# Fitting a nanobody to a DUF4440 protein

Our target is a DUF4440 domain-containing protein from Sphingobacteriaceae. The site spans strands, helices and loops, mixing hydrophobic side chains with polar and acidic ones.

Here is the target: MESEILKLEAQLIAAILSSDVKVLDQLLHDELIFVNHLGMVLSKKEDLAPHISGDLKITELAVLNQQLHLFGDTCAVVVSKNIRGIYLDQPFENGVKFTRIWKLFNEHWKVIAASSVSC

And here is our starting nanobody: QVQLQESGGGLVMTGGSLRLSCAVSGRTSSIKVAAWFRQAPGKEREFVSGMFWDDDRTYSADSVKDRFTISRDKTKNTVYLQMNSLKPEDTAVYYCAAERGLYTGYVLNAEGAFYWGQGTQVTVSS

Predicted starting complex, target first:
Amino acid sequence: MESEILKLEAQLIAAILSSDVKVLDQLLHDELIFVNHLGMVLSKKEDLAPHISGDLKITELAVLNQQLHLFGDTCAVVVSKNIRGIYLDQPFENGVKFTRIWKLFNEHWKVIAASSVSC
Amino acid sequence: QVQLQESGGGLVMTGGSLRLSCAVSGRTSSIKVAAWFRQAPGKEREFVSGMFWDDDRTYSADSVKDRFTISRDKTKNTVYLQMNSLKPEDTAVYYCAAERGLYTGYVLNAEGAFYWGQGTQVTVSS
């Protein structure tokens, strides 16, 4: 179970780096709730939109620390990352701590909630 | 290109109210998010309140969420910040901002992606 979530987290990171919307769509639940660092609540559609439009290009994503807590069919992941990229033609670099909640749905794990904060 | 012009700042007593306005002109069809930020002397600019341009969802910083309300008049392309129960710590230059994209969880410092107004001073006296 934990090794499966680690593989899914790696797949998520790879999809983010390549803007692979098909894989992101498979890993994110349709009712995803994502709270960003400003307290804005984003839907799955809104979370995917910058990848689809090309407004967001992440060029480097380095995992600094990762913790997993498994609760049966639910897994909480806390991960700290350093991220570089281009957003709306502006370069950026920042440290981000994500919390993600994975839930098992009929043999498929999906992210149902996430948040990000500055670190 | 989008242009933003704030108005409505001024001096107000503790417990009072102000309504800030931000006239938005130019290529407004590209805007996805409107927001208010503020900067107090000697401090970094901070998020106050924001809203999605295409619907009525709004979000505010915890320190103001029960006192400040962001809204807009879609017919005038004007964004408002209603500030109630003002406190001395609300003293700052308030900036209207607009973004062509949606805020993401990956980009924490994207001030270059915003169009910014010139700012309006709000001073709350005791």

The nanobody meets the site mainly through two loops, CDR2 and CDR3. Numbering runs sequentially along each chain, without an antibody scheme. Structures and outcomes alike are computed rather than measured, with each effect resting on a prediction model's score for the interface. Every design is made from, and compared with, the best so far, which we call the parent.

## 1. N109D

We begin with the binder's Asn109, which only grazes target Asn94. With aspartate here, computed binding goes down. Asp109 makes no steady contact with the target, so the contacts leave the drop unexplained.

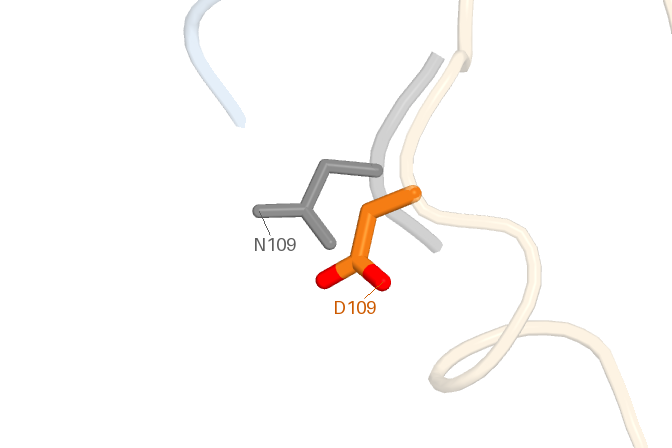
N109D, with the old side chain gray and the new one orange; target residues, blue in other close-ups, are too distant to appear. The close-ups each come from a single predicted structure, whose polar contacts are dashed; the discussion ignores those that don't recur across predictions.

## 2. R57K/Y59R/Y103F

In the parent, Arg57 forms a salt bridge with target Glu46, Tyr59 lies against target Gly39 and Met40, and Tyr103 touches target Leu38. This design is a far poorer predicted binder. It cannot be placed on the target with confidence, and we cannot separate the three mutations.

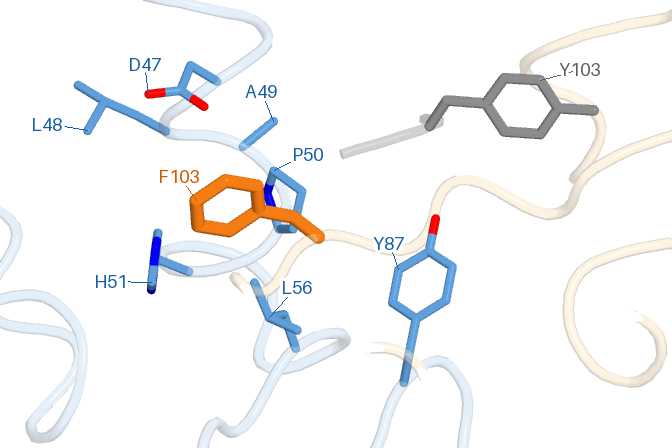
Y103F, overlaid on the parent's pose, near target Pro50, His51, Leu56 and Tyr87.

## 3. V107I/L108F/G112I

Binder Val107 rests against target Tyr87 and Phe92, while Gly112 brushes target Gln90. Binder Leu108 sits among target His37, Asn94, Val96 and Ser118, with backbone hydrogen bonds to the first two. Enlarging all three is inferior by the score.

The new side chains add contact with target Leu56, Val117 and Gln90, but both hydrogen bonds disappear, and binder Ala110 leaves target Tyr87. The extra bulk may unseat the loop.

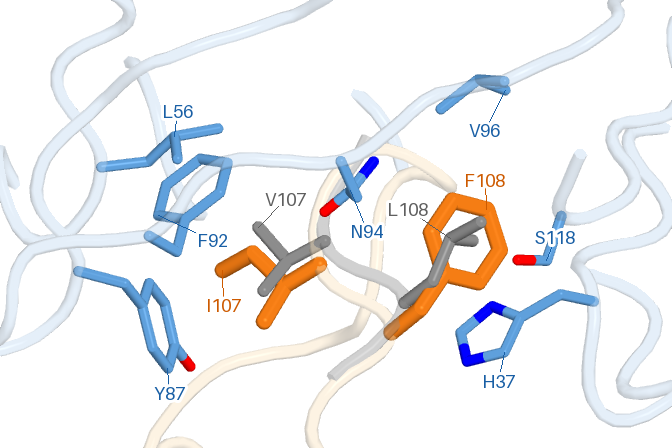
L108F and V107I beside target His37, Tyr87, Phe92, Asn94 and Val96.

## 4. G105V

The binder's Gly105 makes a backbone hydrogen bond to target Ser116. Valine leaves computed binding about the same, and we keep the parent. Val105 reaches target Phe34 and Phe98 but gives up the hydrogen bond, so gain and loss may cancel.

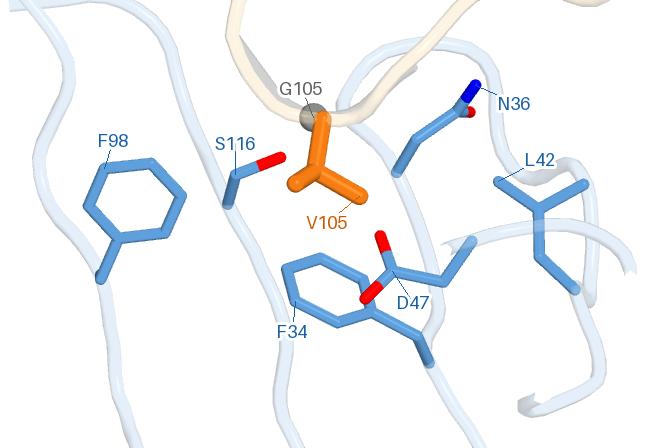
G105V near target Phe34, Phe98 and Ser116.

## 5. Y59L/R100Y/L108Y

Here we change Tyr59, on target Gly39 and Met40; Arg100, on target Leu88; and Leu108, bonded to target His37 and Asn94. The result is expected to be a much weaker binder. No reliable complex emerges, so we have no new contacts to tell us which mutation matters.

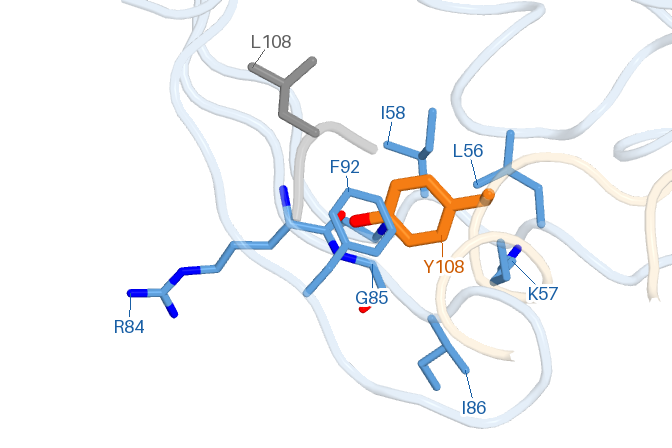
L108Y, superimposed on the parent's pose, near target Leu56, Ile58 and Phe92.

## 6. G105F

We return to binder Gly105 and its backbone bond to target Ser116. Phenylalanine gives a poorer predicted binder. It keeps that bond and meets target Phe34 and Phe98, but binder Ala110 loses target Tyr87. Since valine is tolerated, there may be room for a modest side chain, while a ring shifts the loop.

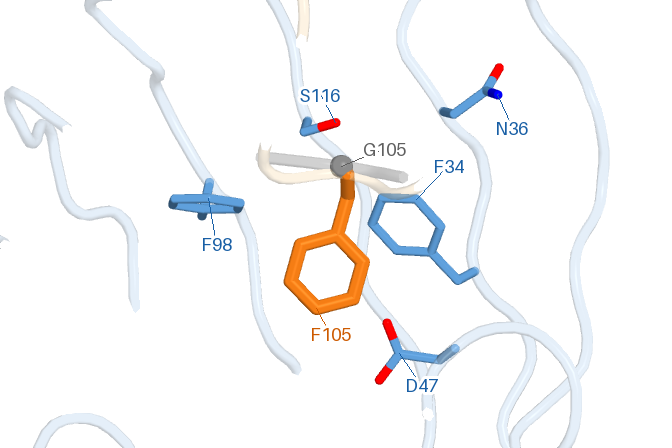
G105F with target Phe34, Phe98 and Ser116.

## 7. F52L/T104E/A110N

The parent's Phe52 covers target Met40 and Leu42, Thr104 touches target Pro50, and Ala110 touches target Tyr87. Computed binding falls sharply, leaving no dependable arrangement of the chains. Glutamate near the target's acidic Glu46 and Asp47 could be unfavorable, although either other mutation might be responsible.

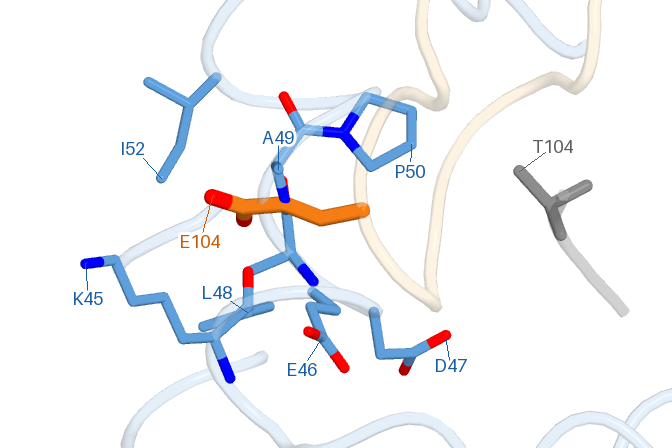
T104E, laid onto the parent's pose, near target Glu46, Asp47 and Pro50.

## 8. Y106V

Binder Tyr106 nestles among target Ile16, Leu56, Ile58, Ile83 and Phe98, and makes a backbone hydrogen bond to target Asn94. The valine design is far inferior by the score, and its placement is uncertain. Valine is also hydrophobic, but probably too short to fill the pocket that the ring occupies.

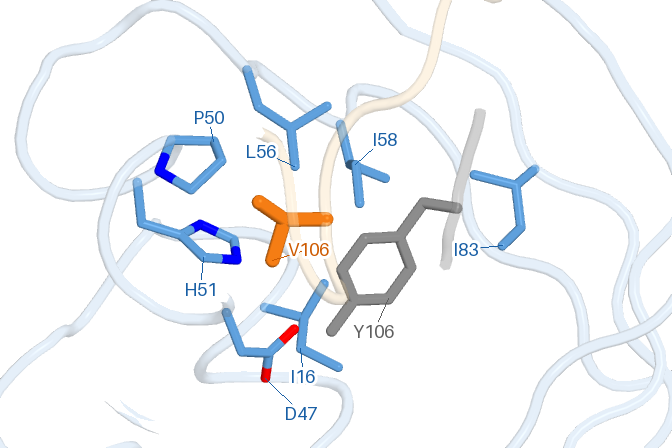
Y106V, overlaid on the parent's pose, with target Ile16, Leu56, Ile58 and Ile83.

## 9. G101D/L102R/G112Q

Binder Leu102 leans on target Glu46 and makes a backbone hydrogen bond to target Tyr87. Of the binder's two glycines here, Gly101 skims target Tyr87 and Leu88, and Gly112 skims target Gln90. We get a much poorer predicted binder, with no trustworthy contacts to read. Losing the leucine or the glycines' flexibility could contribute.

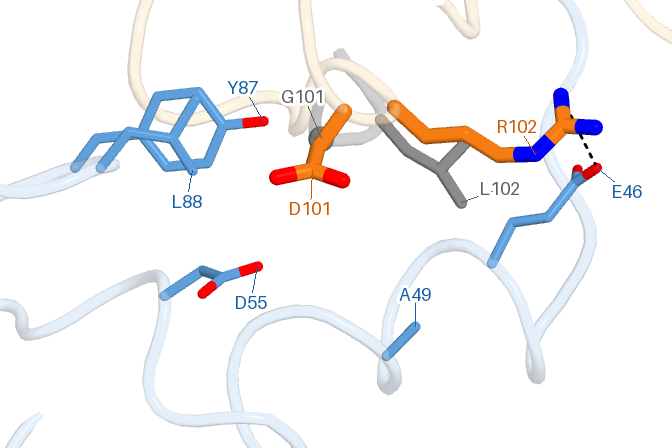
L102R and G101D near target Glu46, Asp55, Tyr87 and Leu88.

## 10. L108N

Now binder Leu108 changes alone, amid target His37, Asn94, Val96 and Ser118. The design is expected to be a weaker binder. Asn108 gains a hydrogen bond to target Ser118 but loses contact with Val96 and the backbone bond to His37; binder Ala110 also leaves target Tyr87. A new polar bond apparently does not repay the lost hydrophobic fit.

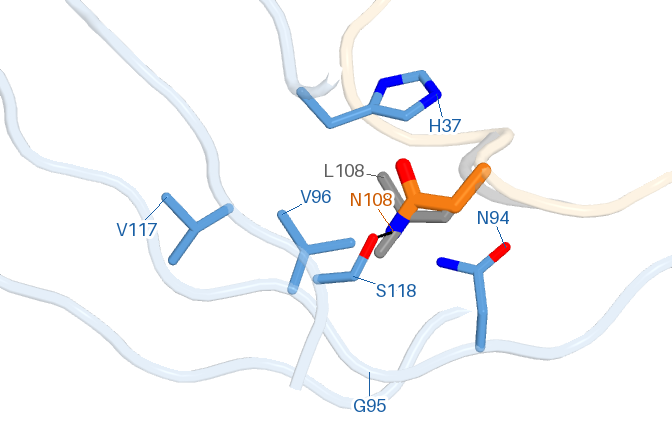
L108N among target His37, Asn94, Val96 and Ser118.

## 11. R57Y/G101Y/V107L

These mutations replace Arg57, paired with target Glu46; Gly101, just reaching target Tyr87 and Leu88; and Val107, against target Tyr87 and Phe92. Computed binding goes down steeply, and the starting nanobody remains the parent. No convincing complex is predicted. The missing salt bridge and crowding are both plausible causes.

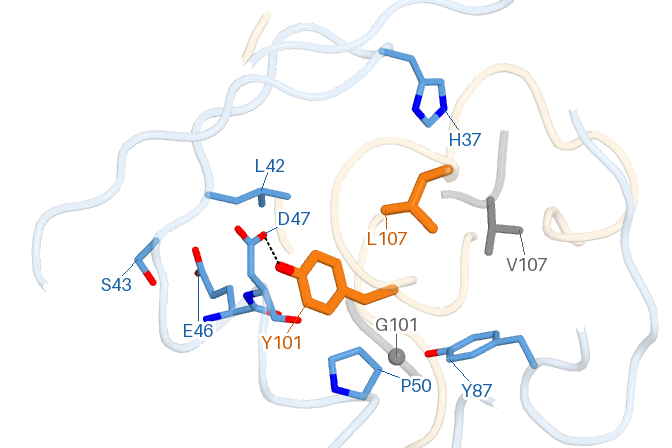
V107L and G101Y with target His37, Glu46, Pro50 and Tyr87.

## 12. Y59F

This mutation removes the hydroxyl from binder Tyr59, which lies on target Gly39 and Met40. Computed binding goes up, and this becomes the parent. Phe59 retains both contacts and adds target Leu38, while binder Asp55 no longer sits close to the like-charged target Glu46. A less polar ring probably suits this hydrophobic patch.

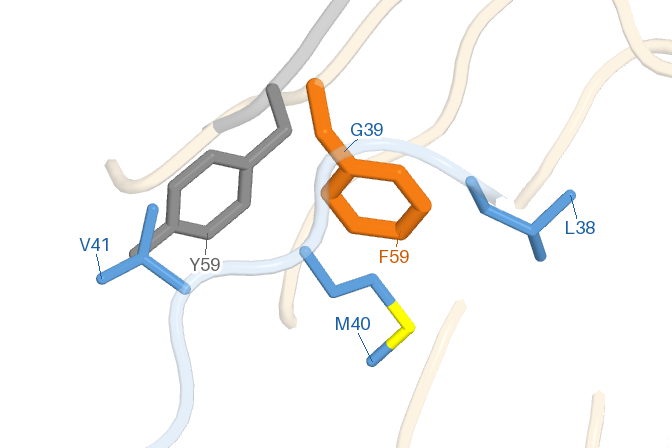
Y59F beside target Leu38, Gly39, Met40 and Val41.

## 13. Y103R

In our new parent, Tyr103 contacts target Leu38 and Met40. Arginine makes the design far inferior by the score. Its position on the target is unresolved, but a charge is likely a poor match for those nonpolar neighbors.

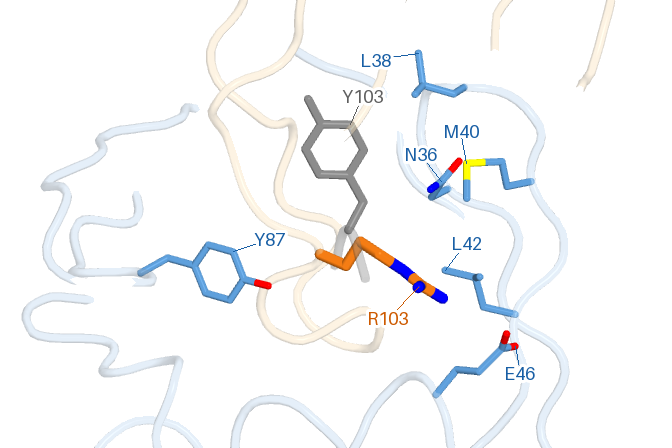
Y103R near target Asn36, Leu38, Met40 and Leu42.

## 14. L102A

Next we shorten binder Leu102, which touches target Glu46 and has a backbone bond to target Tyr87. The outcome is a far poorer predicted binder that cannot be reliably positioned. Alanine retains the same backbone groups, so the leucine side chain itself seems important, perhaps in supporting the loop's shape.

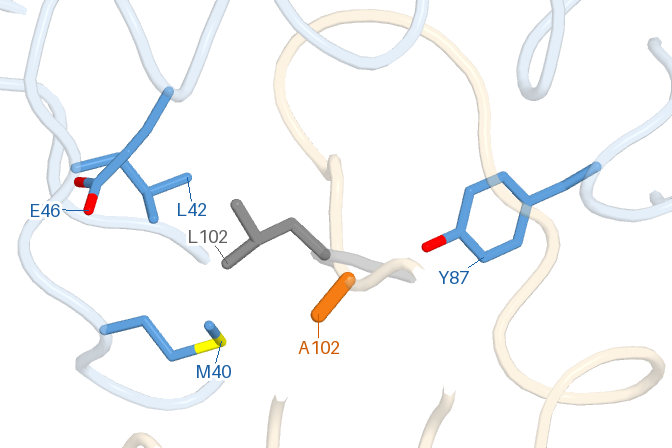
L102A, superimposed on the parent's pose, with target Met40, Leu42, Glu46 and Tyr87.

## 15. L108I

We swap binder Leu108 for its isomer where it meets target His37, Asn94, Val96 and Ser118. This design is superior by the score, so L108I joins Y59F in the parent.

Ile108 keeps the same partners and backbone bonds, while binder Thr104 loses a contact with target Leu56. The contacts do not explain the gain, though branching nearer the backbone may steady the loop.

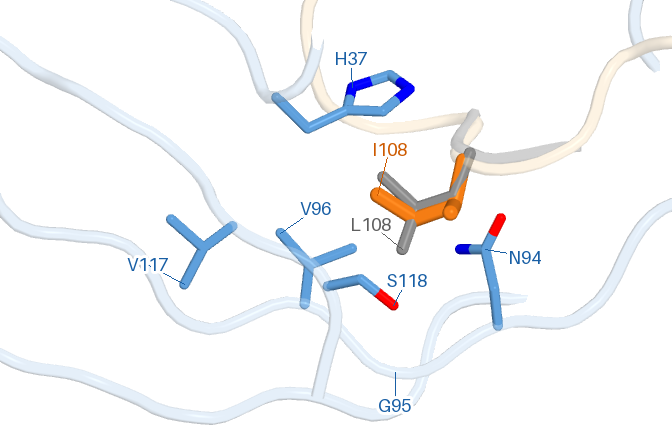
L108I among target His37, Asn94, Val96 and Ser118.

## 16. F59L

The parent's Phe59 spans target Leu38, Gly39 and Met40. With leucine, we expect a much weaker binder, so phenylalanine stays.

Leu59 misses target Leu38, and CDR3 changes too: Ile108 loses its bond to target His37, while Ala110 and Ala113 lose target Tyr87 and Leu88, respectively. New contacts from binder Val33 to target Met40 and binder Arg100 to the backbone of target Leu88 do not compensate. The ring may help orient the whole nanobody.

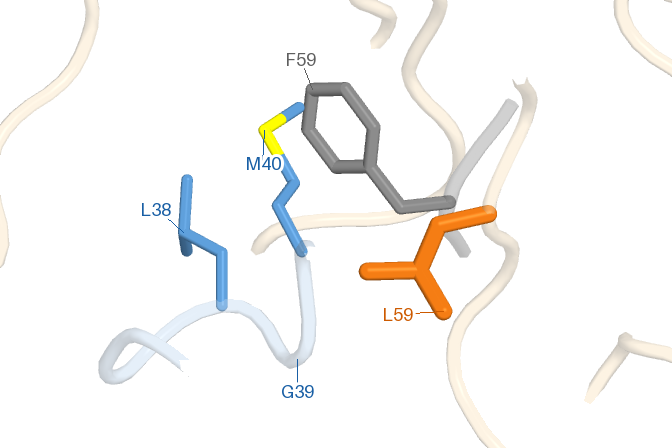
F59L against target Leu38, Gly39 and Met40.

## 17. E99L/G101Q/Y103L

In this parent, Glu99 touches and hydrogen-bonds to target Tyr87. Binder Gly101 only grazes target Asp55, Tyr87 and Leu88, and binder Tyr103 has just glancing contacts, including target Asn36 and Leu38. Together the mutations give a better predicted binder, and all are kept.

Leu99 rests on target Leu88. Gln101 fits against target Pro50, Asp55, Tyr87 and Leu88, with hydrogen bonds to target Ser53 and Asp55 and a backbone bond to Tyr87. Leu103 contacts target His37, Leu38 and Tyr87, with a backbone bond to target Asn36. Filling underused space with matching polar and nonpolar groups may explain the gain, but no single mutation can take the credit.

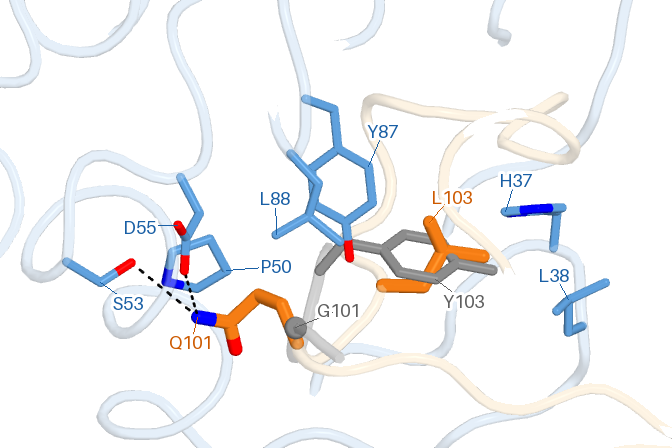
Y103L and G101Q with target His37, Leu38, Ser53, Asp55 and Tyr87.

## What this target wants

The best design carries Y59F/E99L/G101Q/Y103L/L108I. It is far superior to the start by the score, and its interface is confidently predicted.

Its sequence is: QVQLQESGGGLVMTGGSLRLSCAVSGRTSSIKVAAWFRQAPGKEREFVSGMFWDDDRTFSADSVKDRFTISRDKTKNTVYLQMNSLKPEDTAVYYCAALRQLLTGYVINAEGAFYWGQGTQVTVSS

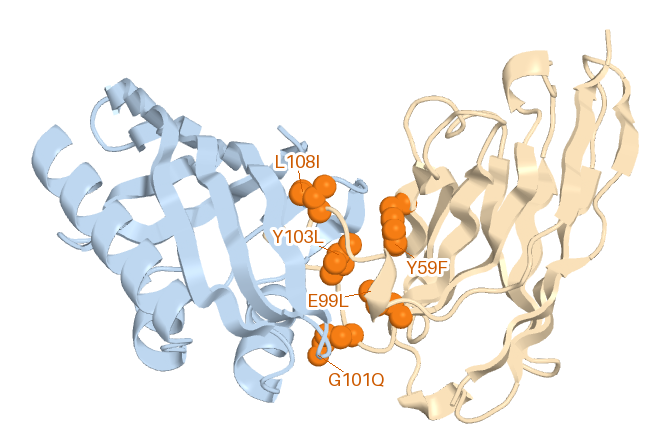
The final complex, with the target pale blue, the binder pale orange and the mutated side chains as orange spheres.

So, what do the predictions favor? In the binder's CDR3, they favor a large aromatic, Tyr106, in the target's hydrophobic pocket, and leucine over alanine at 102. At 108 they prefer a branched aliphatic residue, isoleucine above leucine, with backbone bonds to target His37 and Asn94 intact. Leu99, Gln101 and Leu103 are favored as a set around target Tyr87 and Leu88.

In CDR2, they favor phenylalanine at 59, across target Leu38 to Met40. The best design also keeps its Phe52 and its Arg57 salt bridge, though neither is tested alone.

The predictions argue against shrinking binder positions 59, 102 or 106, and against arginine at 103, phenylalanine at 105, asparagine at 108 or aspartate at 109. Added contacts seem to help most when the existing ones, especially the backbone bonds, stay in place.